# Side chains at the interface of a minibinder and an NYN domain protein

A tyrosine stands on a helix of the target, with a methionine one turn before it and a lysine one turn after. The target is an NYN domain-containing protein from Chloroflexota, and its designed partner is a helical minibinder of 63 residues.

Target sequence: MGFDILVDGYNVIKNNAMFKYVEDKSQAEARNLLIKQLKNRYRNTTDRVVVVFDGKGAREQMLHVDHICVIYSRYGETADSVIARLAVEANDRGVEVMMYSDDGEVKQSVIKQGGHALTTKGLVSSLNAAPKEMEQLSQHRQEMRKVYGVDPKAKYQQDDEEAKKPQIKKKGKSSRRYKSLRIDRKTLK

Starting binder: SLEFAFYALDVARKNGLISEGEVQSLKEGKDDDAIYKVIISLIKKMSQDEFNKFFADLNKYDQ

The predicted pose of the binder on its target:
């Protein structure tokens, strides 16, 4: 069973110089670059990857780029709120969450649900990983699952893939459903 | 910024993606938009292995 990978899209972009450089010229190109890298990084994993951006539409929009779920929040709702909801939904189904954002409030909302909050530099480092490094990252993720305990005072760190939360003992059998992620069944163009 | 643009050109040169002469010409022009267009063009042409190396080296700017 894989992780739900929740990515705070613009937070990753603004906190990492290459993505920020692209964003300063074209926000759409920066989004596309991040999505492309996520697609490549998670191509051969069982993880469910959701990247969330603040949107301006009347309703939440969901798109798929291959196996990457891209969500634009609706007007009046932040990416933070969407991520918090997704973390609650994953926890309710017994699916472990790895969330990438440097935003302290978003981090805390995920940690409260037993998820792992990781830095944007950690995500970006994993996007660059060679195949051998991917094996090491997979072992690190398994070690995070073995860590037990609920410590509400776990400290956020800059480390790659740093685990803040113990394994969730829930077993989700068929709880991995896109409906809880507000998946729009309409496909991308 | 122009500072990051110059850094990106230097990384691209060190990774063999662009010639030293072209980097020098672009730096002398001091045109951030022109440099951006070159960098984006290189990114779109890179293999995944080239991109992973380039991206990793660029991210050292934040460290």
């Amino acid at each position: 069973m894989g992780f739900d990978i929740l990515v705070d899209g613009y937070n990753v972009i603004k906190n990492n110089a290459m993505f920020k450089y692209v964003e300063d010229k074209s926000q759409a190109e920066a989004r596309n670059l991040l999505i492309k890298q996520l697609k490549n990084r998670y191509r051969n994993t069982t993880d469910r990857v959701v990247v969330v951006f603040d949107g301006k539409g009347a309703r939440e929009q969901m798109l798929h780029v291959d196996h990457i779920c891209v969500i634009y929040s609706r007007y009046g709702e932040t990416a933070d709120s969407v991520i918090a909801r997704l973390a609650v939904e994953a926890n309710d189904r017994g699916v472990e969450v790895m969330m990438y954002s440097d935003d302290g409030e978003v981090k805390q909302s995920v940690i409260k649900q037993g998820g792992h909050a990781l830095t944007t530099k950690g995500l970006v480092s994993s996007l660059n990983a060679a195949p051998k490094e991917m094996e090491q990252l997979s072992q690190h993720r398994q070690e995070m699952r073995k860590v037990y305990g609920v410590d509400p005072k776990a400290k956020y760190q800059q480390d790659d893939e740093e685990a803040k939360k113990p394994q969730i003992k829930k077993k989700g059998k068929s709880s991995r459903r896109y409906k809880s992620l507000r998946i729009d069944r309409k496909t991308l163009k | 910024s122009l500072e990051f643009a110059f850094y990106a050109l230097d990384v691209a040169r060190k990774n063999g993606l662009i010639s030293e002469g072209e980097v020098q010409s672009l730096k002398e022009g001091k045109d951030d938009d022109a440099i951006y267009k070159v960098i984006i063009s290189l990114i779109k042409k890179m293999s995944q292995d080239e991109f992973n190396k380039f991206f990793a080296d660029l991210n050292k700017y934040d460290q």

Every structure and change in binding described here comes from prediction, with nothing measured. Each trial alters the reference, meaning the best design so far.

## F to R at position 4

In the binder's first helix, F4 lies against target A17, M18 and Y21. What happens when R takes its place?

Computed binding goes down sharply, and the reference stays. The variant has no reliable pose, but this largely nonpolar patch probably suits an aromatic ring better than a charge.

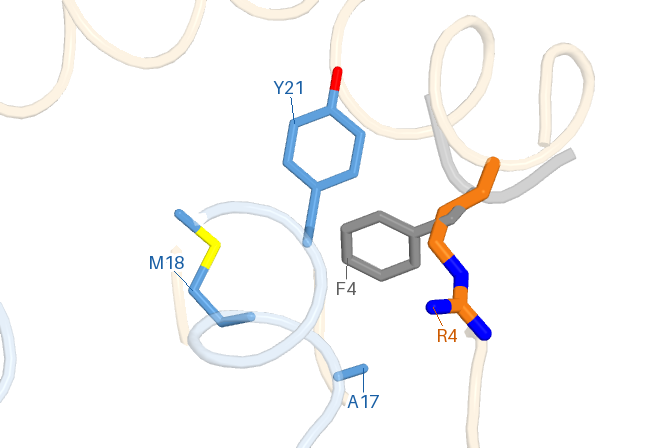
F to R at position 4, with the old side chain gray, the new one orange, and target A17, M18 and Y21 blue. In every panel, a dashed line is a polar contact in that particular model; the description keeps to bonds found in a majority of the models.

## D to S at position 32 and D to N at position 33

Both aspartates, in binder helix 3, form salt bridges with target K25, and D32 also hydrogen bonds to target Y21. How does a neutral pair compare?

Computed binding goes up greatly, making this the new reference. S32 only grazes Y21 and K25, while N33 hydrogen bonds to K25. Binder Y36 gains a hydrogen bond to the backbone of target V22, and binder I39 and F55 reach target Y21 and N16, respectively. Shedding the charges may let the helix settle better, though neither substitution can be credited alone.

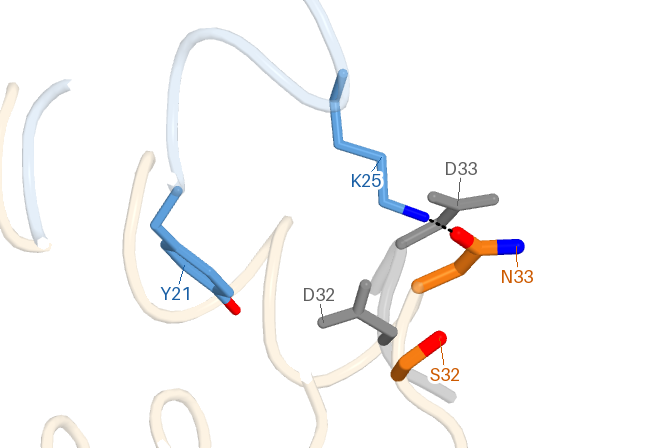
D to S at position 32 and D to N at position 33, beside target Y21 and K25.

## L to V at position 58

L58, in binder helix 4, rests on target M18. What does a shorter, branched side chain do here?

It sends computed binding up, and V58 joins S32 and N33 in the reference. V58 still touches M18, which gains binder I43 and F54 as neighbors and loses binder F51. The smaller residue may let the methionine nestle between the helices.

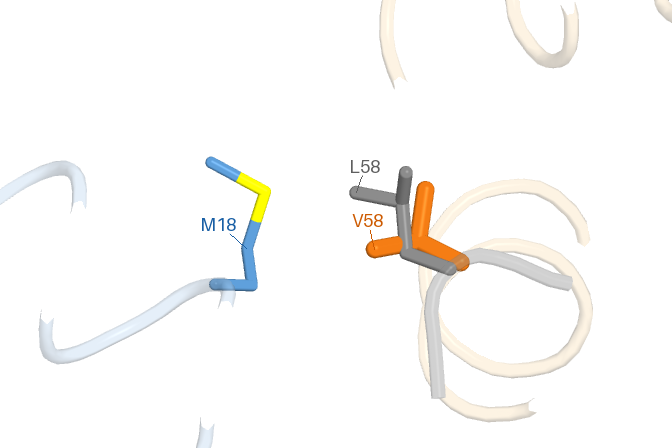
L to V at position 58, beside target M18.

## Q to D at position 48

Q48, in binder helix 4, hydrogen bonds to target Q37 and leans on target N40. How does a shorter, acidic residue fare?

Computed binding goes far down, so Q48 stays. D48 loses the hydrogen bond and merely brushes target K36 and N40. It probably lacks the reach of glutamine, and its side chain cannot donate a hydrogen bond.

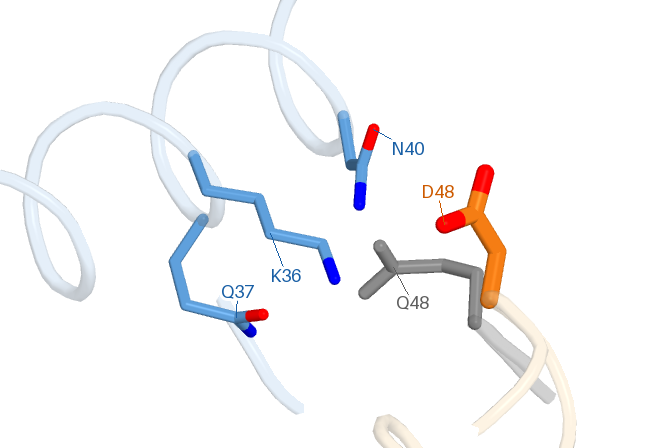
Q to D at position 48, with target K36, Q37 and N40.

## Y to F at position 61

Near the binder's C terminus, Y61 touches target A17. Does its hydroxyl matter?

Computed binding holds about level, and the reference keeps Y61. F61 makes the same contact, suggesting that the hydroxyl adds little.

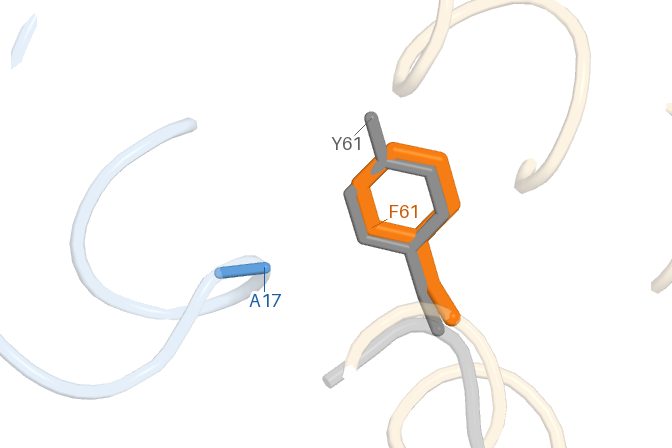
Y to F at position 61, beside target A17.

## A to I at position 5 and F to Y at position 51

A5, in binder helix 1, meets target Y21, while F51, in helix 4, lies against target L33 and Q37. What follows when both grow?

Computed binding goes down, and neither substitution is kept. I5 still meets Y21. Y51 leaves L33, touches target K36 and hydrogen bonds to Q37. Binder Y36 loses its hydrogen bonds to target Y21 and V22, and binder I39 parts from Y21. These losses may outweigh the new bond, but either substitution could be responsible.

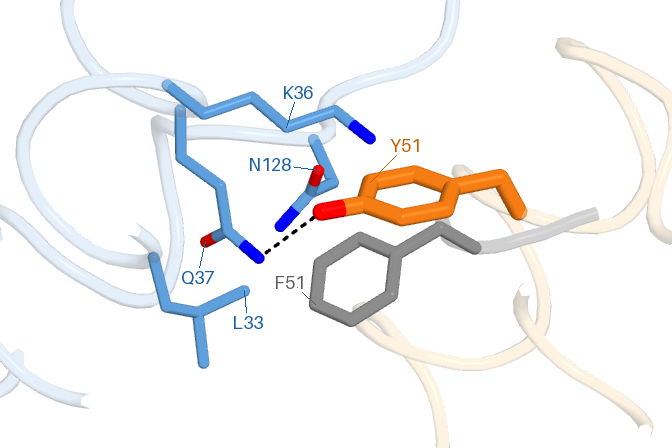
F to Y at position 51, with target L33, K36, Q37 and N128.

## A to Y at position 5

Binder A5 offers target Y21 a methyl group. What if it offers an aromatic ring?

Down goes computed binding, by a wide margin, and A5 remains. Y5 touches target Y21 and K25 and hydrogen bonds to the Y21 backbone. However, binder Y36 loses its packing against Y21 and its hydrogen bonds to target Y21 and V22. Bulk at position 5 seems to displace Y36, which also fits the variant carrying I5.

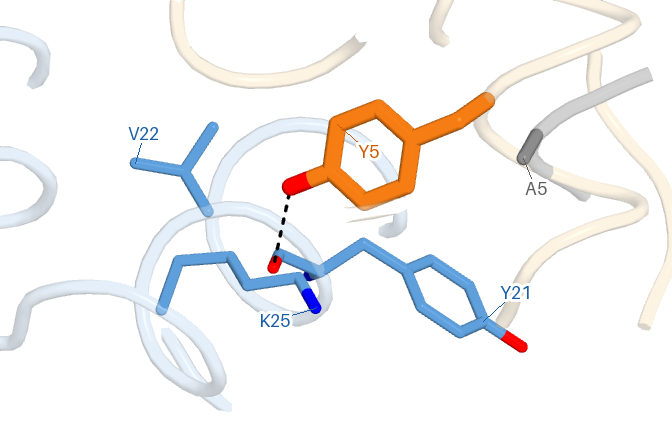
A to Y at position 5, with target Y21, V22 and K25.

## S to E at position 32

Binder S32 makes only glancing contact with target Y21 and K25. What does a longer, acidic side chain do near that lysine?

Computed binding goes down steeply, leaving S32 in place. E32 forms no salt bridge and still only skims both residues. Binder Y36 loses its backbone hydrogen bond to Y21, and binder I43 and F54 leave target M18. Together with the earlier replacement of D32, this suggests that an acid is unwelcome here.

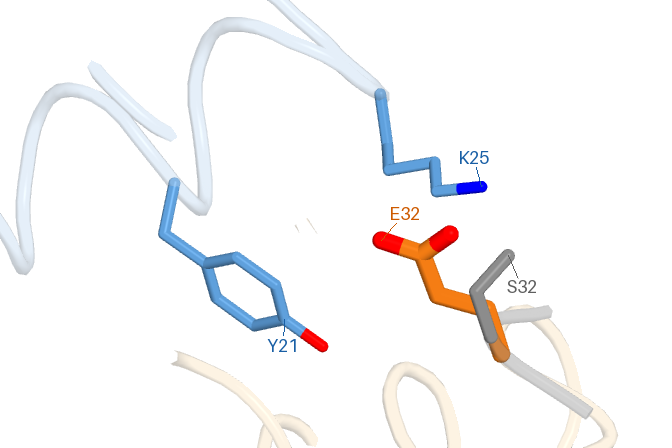
S to E at position 32, beside target Y21 and K25.

## N to I at position 59 and Y to L at position 61

In binder helix 4, N59 hydrogen bonds to target N16 and touches target V124, while Y61 covers target A17. How do two aliphatic residues compare?

The pair takes computed binding far down and is set aside. No dependable pose emerges, so contacts cannot explain the result. Losing the N59 amide is one plausible cause, and losing the ring at position 61 is another.

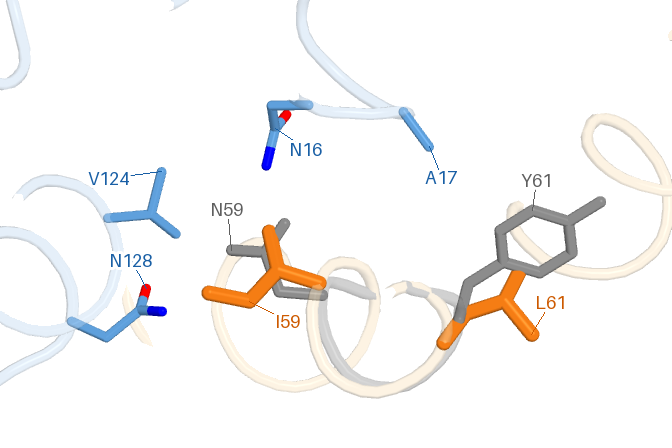
N to I at position 59 and Y to L at position 61, laid onto the reference pose, with target N16, A17, V124 and N128.

## F to V at position 51

The ring of binder F51 spans target L33 and Q37. What happens with a smaller hydrophobic residue?

Computed binding goes down heavily, and F51 is retained. V51 loses L33 and scarcely reaches Q37, while binder F55 shifts from target V124 toward L33. Valine is probably too short to fill the space.

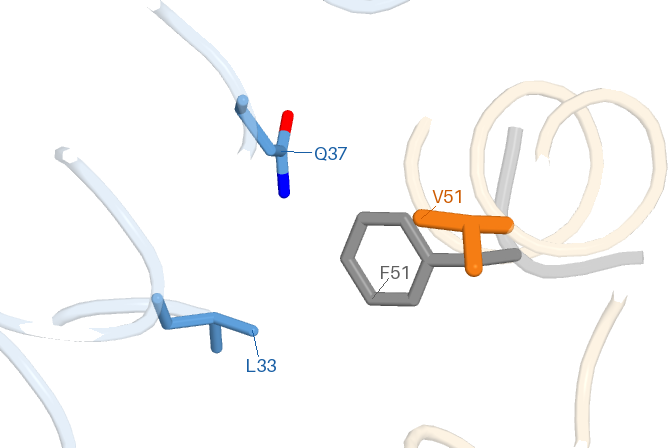
F to V at position 51, beside target L33 and Q37.

## N to D at position 33 and F to R at position 54

Binder N33 hydrogen bonds to target K25, and F54, in binder helix 4, sits against target M18. What comes of placing a charge at each?

With both, computed binding goes far down, and the reference is unchanged. The pose is too uncertain to read. Arginine may suit the nonpolar surroundings of M18 poorly, but its effect cannot be separated from that of the restored aspartate.

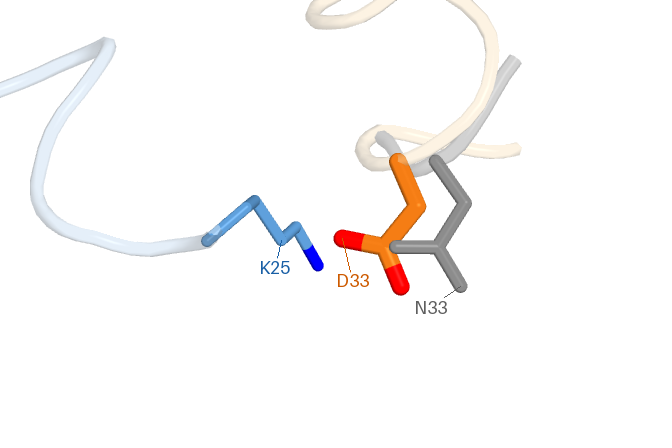
N to D at position 33, laid onto the reference pose, beside target K25.

## Y to W at position 61

Binder Y61 lies over target A17. Does a larger ring make a difference?

Computed binding is essentially unchanged, so Y61 stays. W61 rests on the same alanine, whose small surface probably offers a bigger ring nothing extra.

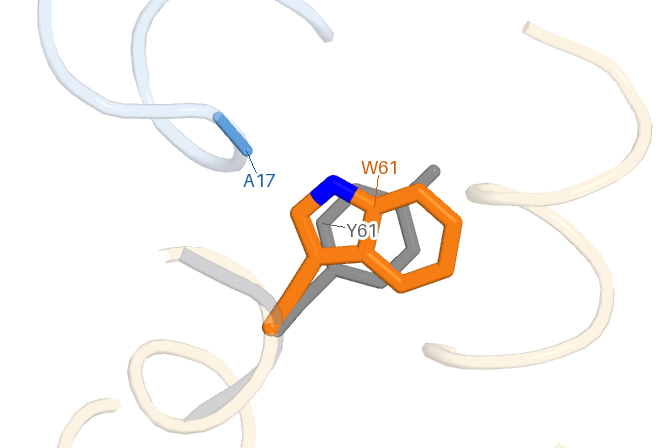
Y to W at position 61, beside target A17, with the old binder laid onto the new pose.

## A to M at position 56

A56, in binder helix 4, sits against target N128 and hydrogen bonds to it through the backbone. How does a long, flexible side chain fare?

Computed binding goes down a long way, and the reference keeps A56. M56 loses the hydrogen bond and hardly meets N128. Alanine's small size likely permits the close approach that this bond needs.

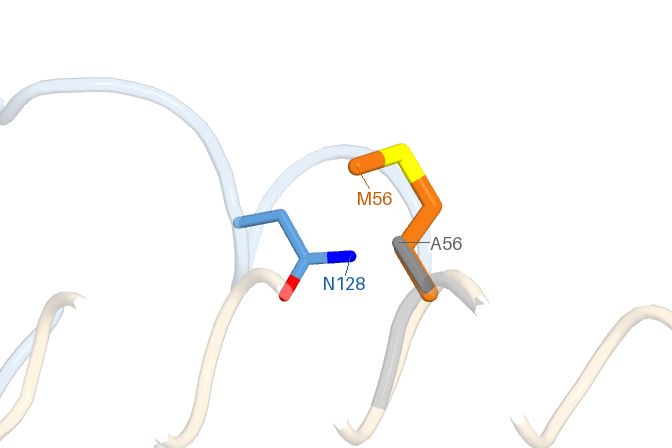
A to M at position 56, beside target N128, with the old binder laid onto the new pose.

## N to D at position 59

Binder N59 hydrogen bonds to target N16 and rests against target V124. What changes with an acid of nearly the same shape?

The substitution drives computed binding sharply down and is dropped. D59 has only faint contacts with target N16, K121, V124 and S125. The hydrogen bond is gone, suggesting that the amide's donor group matters and that the nearby lysine does not compensate.

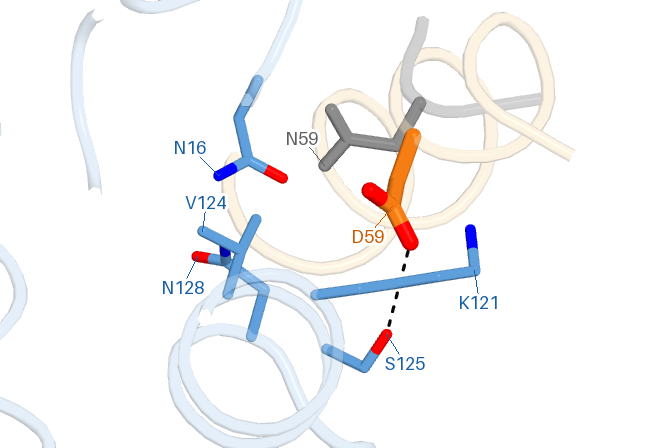
N to D at position 59, with target N16, K121, V124, S125 and N128.

## I to A at position 39

I39, in binder helix 3, flanks target Y21. What is the effect of trimming it to a methyl group?

Computed binding goes down greatly, so I39 stays. A39 has no lasting contact with the target, and binder Y36 loses its backbone hydrogen bond to Y21. The isoleucine probably helps hold the target's ring in place.

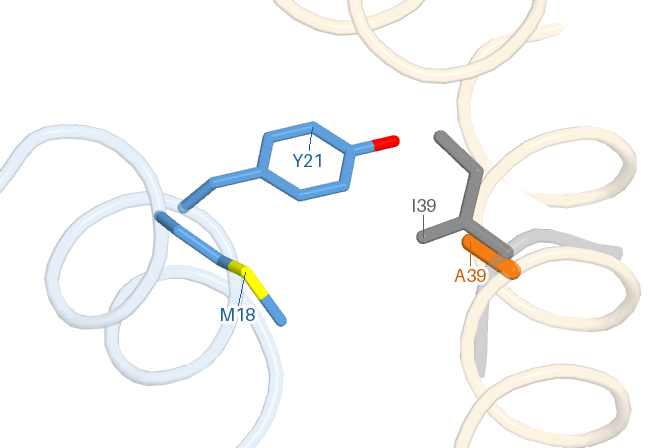
I to A at position 39, with target M18 and Y21.

## The final design and what the target wants

The best design carries D to S at position 32, D to N at position 33 and L to V at position 58. Its computed binding is far above that of the start, and its interface is predicted with confidence.

Final binder: SLEFAFYALDVARKNGLISEGEVQSLKEGKDSNAIYKVIISLIKKMSQDEFNKFFADVNKYDQ

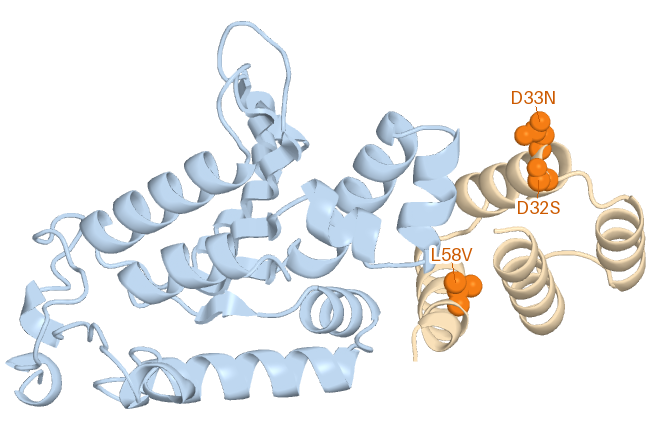
The whole final complex, with the target pale blue, the binder pale orange, and side chains that differ from the start as orange spheres.

The predictions favor a close, largely nonpolar fit around target Y21 and M18. Binder F4, A5, Y36 and I39 surround the tyrosine, with a small residue preferred at position 5 and a substantial hydrophobic one at 39. Binder F4, I43, F54, F55 and V58 enclose the methionine, with valine preferred to leucine at 58. Beside target K25, the neutral pair S32 and N33 is favored.

Along binder helix 4, the predictions favor amides at 48 and 59 for hydrogen bonds to target Q37 and N16, phenylalanine at 51 to reach target L33, and alanine at 56 against target N128. Position 61 accepts Y, F or W about equally.

They disfavor arginine at binder position 4, acids at 32, 48 and 59, bulk at 5 and 56, and shortened side chains at 39 and 51. A new contact or a nearby opposite charge does not ensure better predicted binding, so check what the neighboring residues lose.